# Shaping a nanobody interface against a bacterial regulatory protein

The target is a bacterial regulatory protein.

Target sequence: MKLPIDTTGMTFLAAGPPEPVLDYESKTPKVDENGAPLHSVQLVALNDGGAEVISVKVAGQPKGVSQGTTVKVAGLVATPWSMGDRSGVAYRADQIEPSQASRSAS

Starting nanobody: EVQLVESGGGLVQPGRSLTLSCAASGFITEDSLSTWYRQAPGKQRELVAFIYKGLTNYADSVKGRFTISRDNAKNSIYLQMNSLRPEDTALYYCAADELDGPESETSDEYWGQGTQVTVSS

Backbone model:
Amino acid sequence: MKLPIDTTGMTFLAAGPPEPVLDYESKTPKVDENGAPLHSVQLVALNDGGAEVISVKVAGQPKGVSQGTTVKVAGLVATPWSMGDRSGVAYRADQIEPSQASRSAS
Amino acid sequence: EVQLVESGGGLVQPGRSLTLSCAASGFITEDSLSTWYRQAPGKQRELVAFIYKGLTNYADSVKGRFTISRDNAKNSIYLQMNSLRPEDTALYYCAADELDGPESETSDEYWGQGTQVTVSS
Repeated sequence: MKLPIDTTGMTFLAAGPPEPVLDYESKTPKVDENGAPLHSVQLVALNDGGAEVISVKVAGQPKGVSQGTTVKVAGLVATPWSMGDRSGVAYRADQIEPSQASRSAS
Repeated sequence: EVQLVESGGGLVQPGRSLTLSCAASGFITEDSLSTWYRQAPGKQRELVAFIYKGLTNYADSVKGRFTISRDNAKNSIYLQMNSLRPEDTALYYCAADELDGPESETSDEYWGQGTQVTVSS
């Protein structure tokens, strides 16, 4: 089941740059249904209850995202998964982009 | 299994400093999300600071006064608290969370029992 996440009141900080998602057998980039390469971004999600780290997959390569960048996450969807005794949540977003303009970037 | 033990709390006057320590009995790495929380009587738990892979962040109420750090060689997390105020009075406790794999796999979450900080004249 796909669960849309209401990101109102949440802040996201990128923990690093986007990384390509690779197919484990072929070692080539995984792509979405339109052929766009998938990237993963580790984010620290902040809310009133604390902090969590999530890895979010997105089509293409988000620009201007590095460690410490505050980002907007559009269309965040959680998909719970389980495999034997392992479980977790897969996150996908439509877009990840910097929240603040880089007006004073040097 | 990781156990977290906080220390360094106490009674101090306003404007003074304390250093809190969180010692881990297991291995803590830069891939661990390490946090300090605080809870005052009758209040909800508040996130004070986190450190993850060199990224640090602070609650607005403590920015510029508190500094979180990690010493991997000592398996310890620290909170340097300067310019303490009466409103900083709380039970302070640390937590650690390990992210396993690229699929945000459910990970073990570890909590300490807390150390009391009281800021009073």

All structures and changes in binding described here come from computation, not experiment.

## CDR2 and CDR3 on the target surface

The first candidate combines L55D, P102A and T106I (numbered sequentially along the nanobody). L55 rests against target L13 and Q67, P102 grazes target S55, and T106 hydrogen-bonds to the backbone of target S87. The prediction flags this set as probably far looser than its parent, the starting design. No reliable pose emerges, so the new contacts are unknown. Placing a charge beside the nonpolar target L13 is one plausible cost.

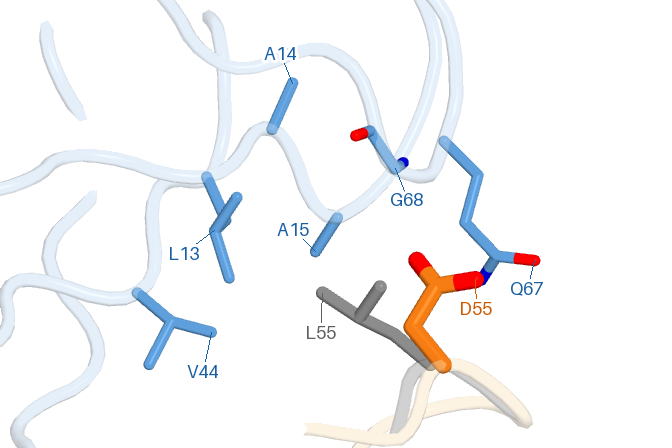
L55D is laid onto the parent's pose near target L13 and Q67, with the old side chain gray, the new one orange and target residues blue. In every panel, a dashed line is a polar contact in that particular model; the discussion ignores those that don't recur across predictions.

The next candidate makes K53D, N57L and E103I in the starting design. K53 hydrogen-bonds to target Q42, N57 touches target L13, and E103 contacts target W81 and forms a salt bridge with target K57. With these substitutions, the binder likely ranks far below the parent. Again the pose is uncertain. Lost polar pairings may contribute, but no single substitution can be blamed.

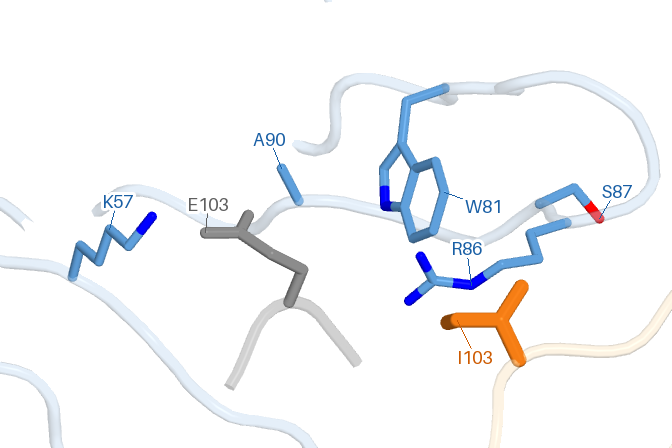
E103I is laid onto the parent's pose near target K57 and W81.

Another candidate brings Y52I, N57K and E109K to the starting design. Y52 lies against target A15, V44 and V53 and hydrogen-bonds to target Q42, N57 touches target L13, and E109 has no steady partner. Following these substitutions, the complex shows greatly improved predicted binding, and this candidate becomes the parent.

I52 keeps target A15 and V53, binder K57 keeps target L13, and K109 hydrogen-bonds to the backbone of target A51. Binder L33, L47 and L55 gain contacts with target V44, A51 and G68, respectively. A smaller residue at 52 may let the surfaces settle closer, and lysine at 109 may suit the nearby acidic target E52, although the effects cannot be separated.

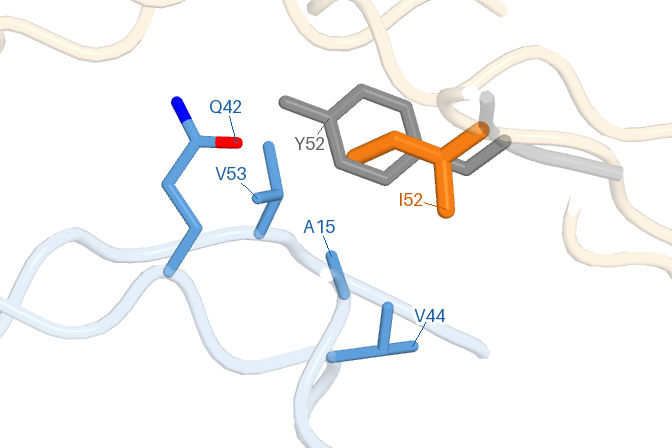
Y52I is shown with target A15, Q42, V44 and V53.

## Around target V53

D97Q alters a CDR3 aspartate that only brushes target A51, E52 and V53. It is flagged as probably tighter than the parent in the prediction and is carried forward. Q97 lies against target E52 and V53 and hydrogen-bonds to the latter's backbone. Binder E105 also gains a salt bridge with target K57, a hydrogen bond to target W81 and contact with target V89. The longer, neutral glutamine probably reaches the strand while easing repulsion from target E52.

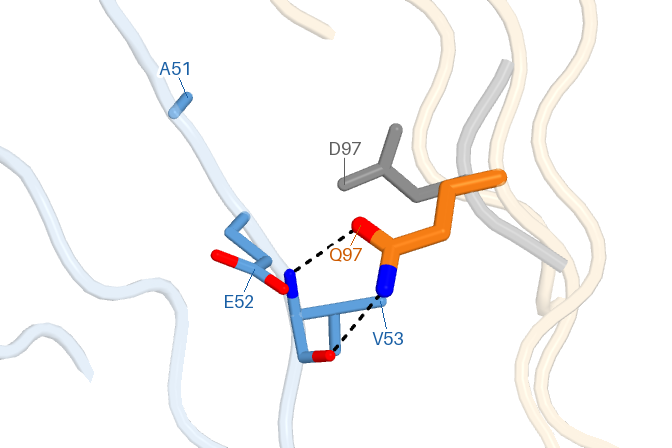
D97Q is shown beside target A51, E52 and V53.

In this new parent, L99A shortens a leucine resting on target V53 and I54. With L99A, the binder likely ranks far below the parent, so leucine stays. A99 touches target Q42 and V53 but not I54. Binder D100 and P102 gain backbone hydrogen bonds, while E103 and E105 lose their salt bridges to target K57. The leucine appears both to cover a nonpolar patch and to position the rest of CDR3.

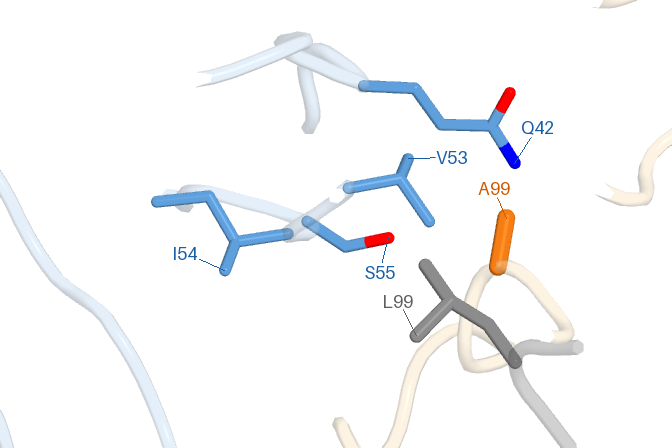
L99A is shown with target Q42, V53, I54 and S55.

The next candidate joins L99A with D31N and T106P. D31 has no lasting contact, L99 covers target V53 and I54, and T106 bonds to the backbone of target S87. Following these substitutions, the modelled complex shows severely impaired binding, and the parent is kept. N31 remains unengaged, A99 touches target V53 and makes a backbone hydrogen bond to target S55, and P106 only skims target S87. Binder E105 loses target K57 and W81. Given its effect alone, L99A could account for the decline.

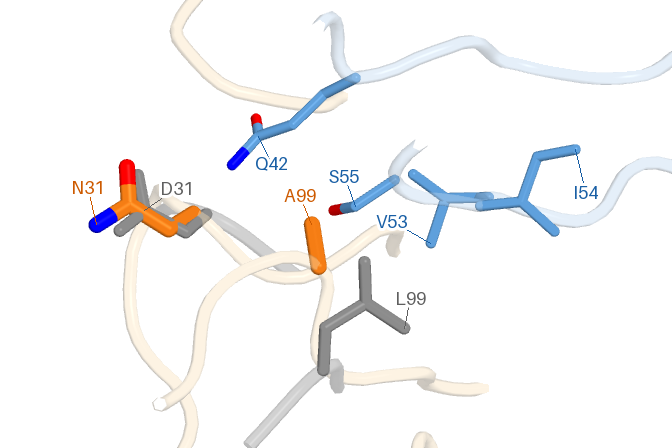
L99A and D31N are shown with target Q42, V53, I54 and S55.

L33W enlarges a CDR1 leucine nestled against target V44, A51, E52 and V53. The prediction marks it as probably much looser than the parent, and it is dropped. W33 keeps those neighbours except target V44, while binder Y37, R45 and L55 lose their contacts with target G50, G49 and G68, respectively. The bulky indole seems to prop the surfaces apart, which illustrates how one side chain can disturb contacts well beyond its own.

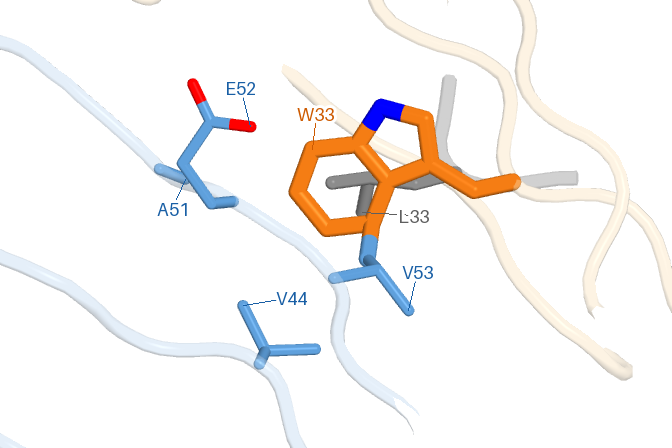
L33W is shown against target V44, A51, E52 and V53.

I52L, S104F and T106V come together next. I52 touches target A15 and V53, S104 lightly meets target Q42 and S55, and T106 bonds to the backbone of target S87. With these substitutions, the binder is expected to rank below the parent, which is retained. L52 keeps the same partners, and F104 and V106 both reach target W81. However, binder L33, K53 and L55 lose their links to target V44, Q67 and G68, respectively. The added nonpolar contact apparently does not repay a poorer fit elsewhere.

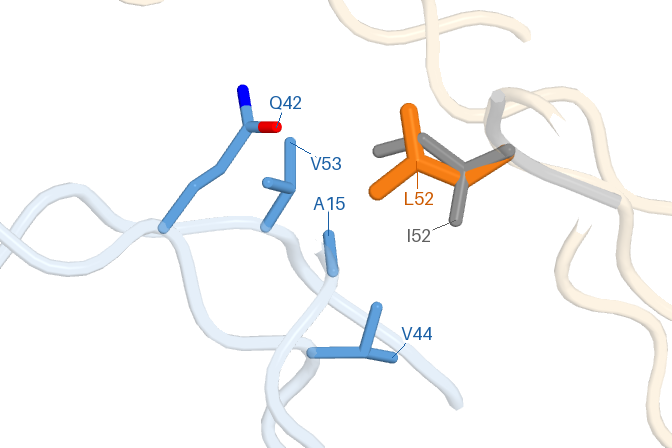
I52L is shown with target A15, Q42, V44 and V53.

## CDR3 beside target W81

The next candidate carries I52F, Q97L and E105R. I52 meets target A15 and V53, and Q97 engages target E52 and V53. E105 pairs with target K57, hydrogen-bonds to target W81 and V89, and touches target A90. Following these substitutions, the complex shows sharply impaired predicted binding, so none is kept.

F52 adds target Q42 and V44, but L97 scarcely reaches its neighbours and R105 contacts only target G88. Leucine cannot supply glutamine's side-chain hydrogen bond, and arginine would repel target K57. Either change could matter, as could the larger residue at binder position 52.

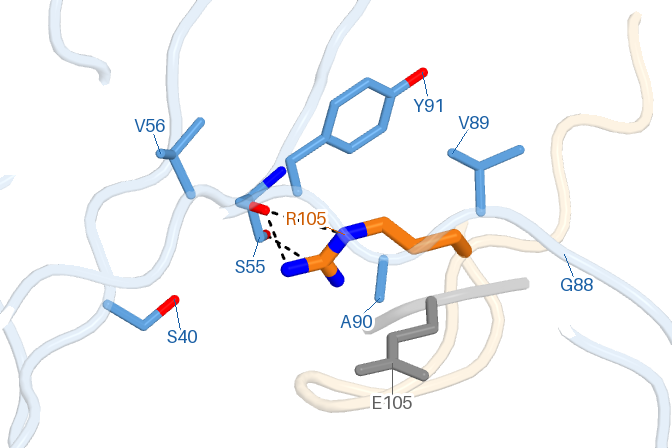
E105R is shown near target G88, V89, A90 and Y91.

T106L by itself replaces the threonine that hydrogen-bonds to the backbone of target S87. The prediction flags it as probably indistinguishable from the parent, which stays in place. L106 gives up the bond and leans on target W81. Nonpolar contact may offset the lost polar one, or neither may contribute much.

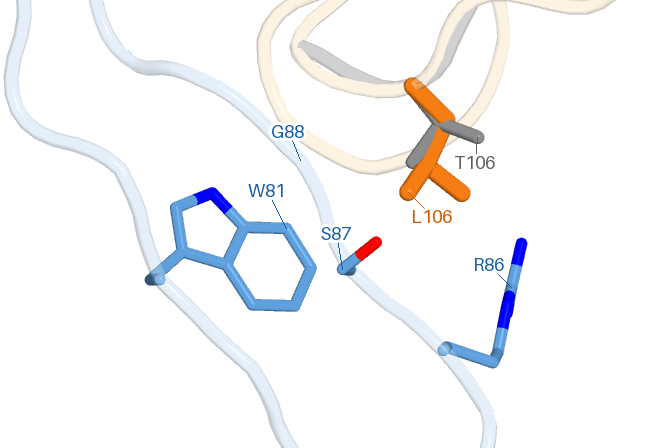
T106L is shown with target W81, R86, S87 and G88.

E105F puts an aromatic ring in place of the glutamate that engages target K57, W81, V89 and A90. With E105F, the binder likely ranks below the parent, and glutamate is retained. F105 lies against target W81 and R86, without the former salt bridge or hydrogen bonds. Binder E103 also loses its salt bridge to target K30, and T106 its bond to target S87. Contact with a tryptophan seems a poor exchange for polar interactions that organize the loop.

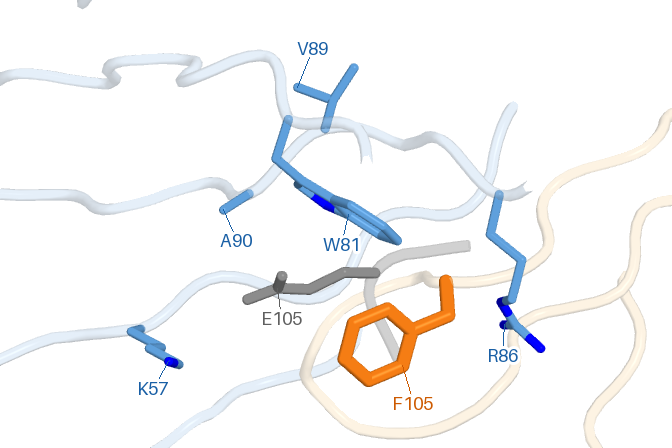
E105F is shown with target K57, W81, R86, V89 and A90.

## Polar contacts at target Q42 and K57

Another candidate makes K53N, K57Q and T106P in the binder. K53 hydrogen-bonds to target Q42 and Q67, binder K57 rests on target L13, and T106 bonds to target S87. Following these substitutions, the computed complex shows strongly impaired binding, and the parent stands. N53 keeps the backbone bond with target Q67 but loses Q42, Q57 only grazes target L13 and L46, and P106 meets target G88. The lysines' reach may matter, and proline may distort CDR3, but their shares are unresolved.

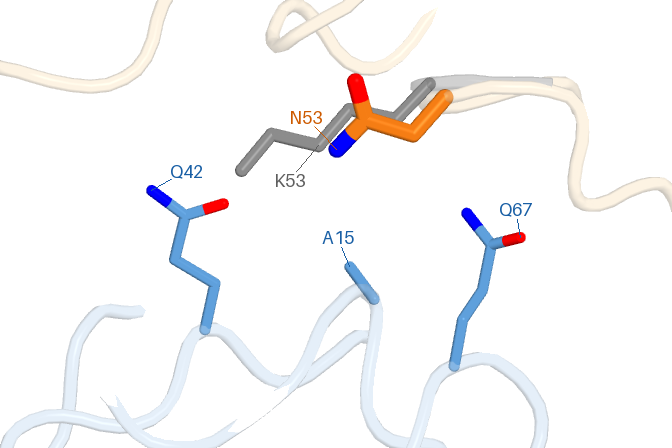
K53N is shown near target A15, Q42 and Q67.

E103D shortens an acidic side chain that forms salt bridges with target K30 and K57. It is flagged as probably no different from the parent in predicted binding and is not adopted. D103 still pairs with target K57, although the bridge to target K30 disappears, as does the bond from binder R45 to target G49. Keeping a negative charge near target K57 may matter more than side-chain length.

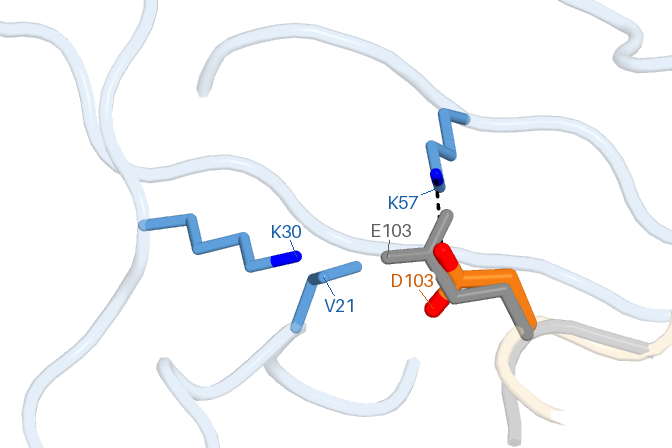
E103D is shown with target V21, K30 and K57.

## The CDR loops along the target's strands

L33P, L99Y and S104N form the next candidate. L33 contacts target V44, A51, E52 and V53, L99 covers target V53 and I54, and S104 brushes target Q42 and S55. With these substitutions, the binder likely ranks far below the parent, and they are discarded.

The pose shifts. P33 retains only target V53, Y99 touches target Q42 and hydrogen-bonds to target E19, and N104 makes a backbone bond with target K57. Framework residues Y37 and R45 of the binder lose target G50 and G49. Replacing both leucines plausibly unseats the nanobody despite the new bonds.

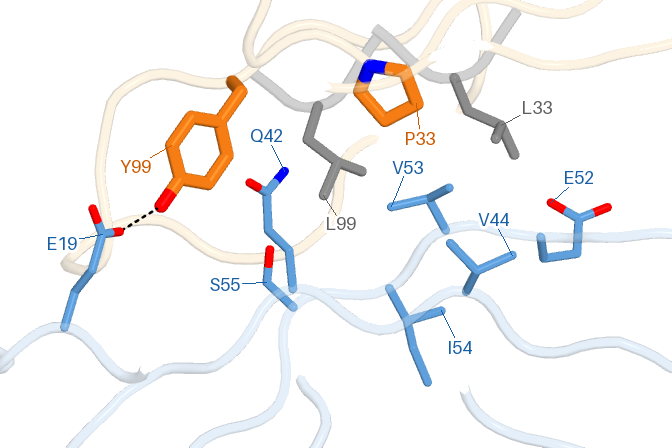
L99Y and L33P are shown with target E19, Q42, V44, V53 and I54.

Another candidate combines K53N, L99A and E103P. K53 bonds to target Q42 and Q67, L99 sits on target V53 and I54, and E103 pairs with target K30 and K57. Following these substitutions, the complex shows heavily impaired predicted binding, leaving the parent unchanged. N53 keeps only target Q67, A99 keeps only target V53, and P103 has no stable partner. Binder E105 loses target K57 and W81. L99A may again be sufficient, so the cost of the other substitutions is unclear.

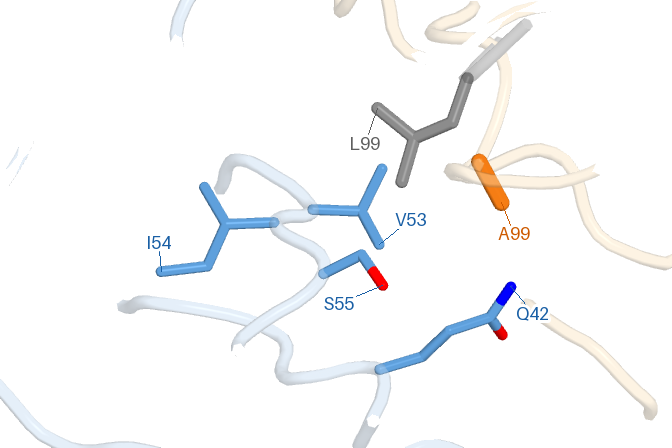
L99A is shown beside target Q42, V53, I54 and S55.

F50L, Q97G and E105L span CDR2 and CDR3. F50 covers target L13, V44 and L46, Q97 engages target E52 and V53, and E105 contacts target K57, W81, V89 and A90. The prediction flags this set as probably far looser than the parent, which is kept. In a shifted pose, L50 makes only glancing contact, G97 has no steady partner, and L105 touches just target W81. Binder L99 also leaves target V53 and I54. Weakening several anchors at once probably lets the binder slide.

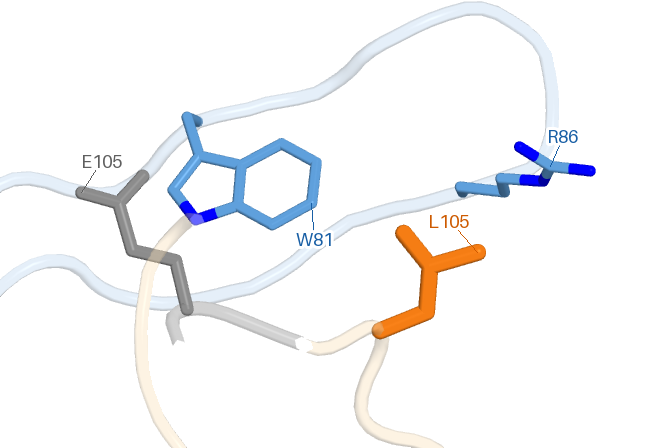
E105L is shown near target W81 and R86, with the parent laid onto the new pose.

## The interface as a whole

The best design overall carries Y52I, N57K, D97Q and E109K. It is predicted to bind far better than the starting nanobody, and its interface is modelled with confidence.

Final sequence: EVQLVESGGGLVQPGRSLTLSCAASGFITEDSLSTWYRQAPGKQRELVAFIIKGLTKYADSVKGRFTISRDNAKNSIYLQMNSLRPEDTALYYCAAQELDGPESETSDKYWGQGTQVTVSS

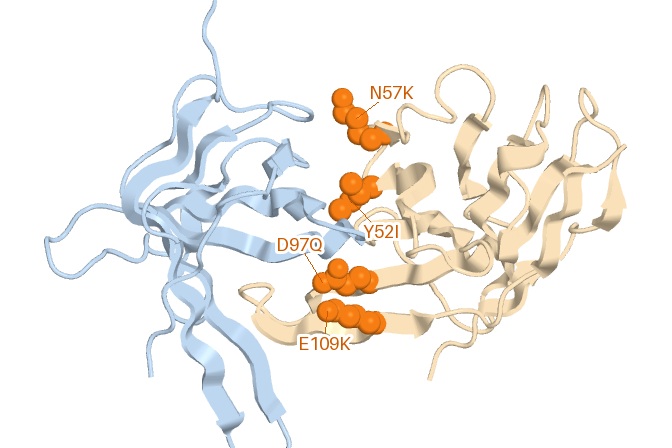
The final complex is shown with the target pale blue, the binder pale orange and the side chains that differ from the start as orange spheres.

The predictions favor a closely fitted nonpolar core, with binder L33, F50, I52 and L99 covering target L13, A15, V44, L46, V53 and I54. Size matters here: leucine is preferred to tryptophan at 33 and to alanine at 99. Beside this core, binder position 97 favors neutral glutamine over aspartate, probably because it reaches the backbone of target V53.

Around the core, the favored design matches charges. Binder E103 and E105 face target K57, and K109 pairs with target E52. Binder K53 reaches target Q42, and binder K57 lies along target L13. Support for F50, I52 and these lysines comes only from combined substitutions, so it is less certain.

Binder position 103 tolerates aspartate and 106 tolerates leucine, with no predicted gain. The predictions argue against crowding position 33, trimming 99 or exchanging the glutamate at 105 for phenylalanine. More tentatively, they disfavor new prolines in the contacting loops.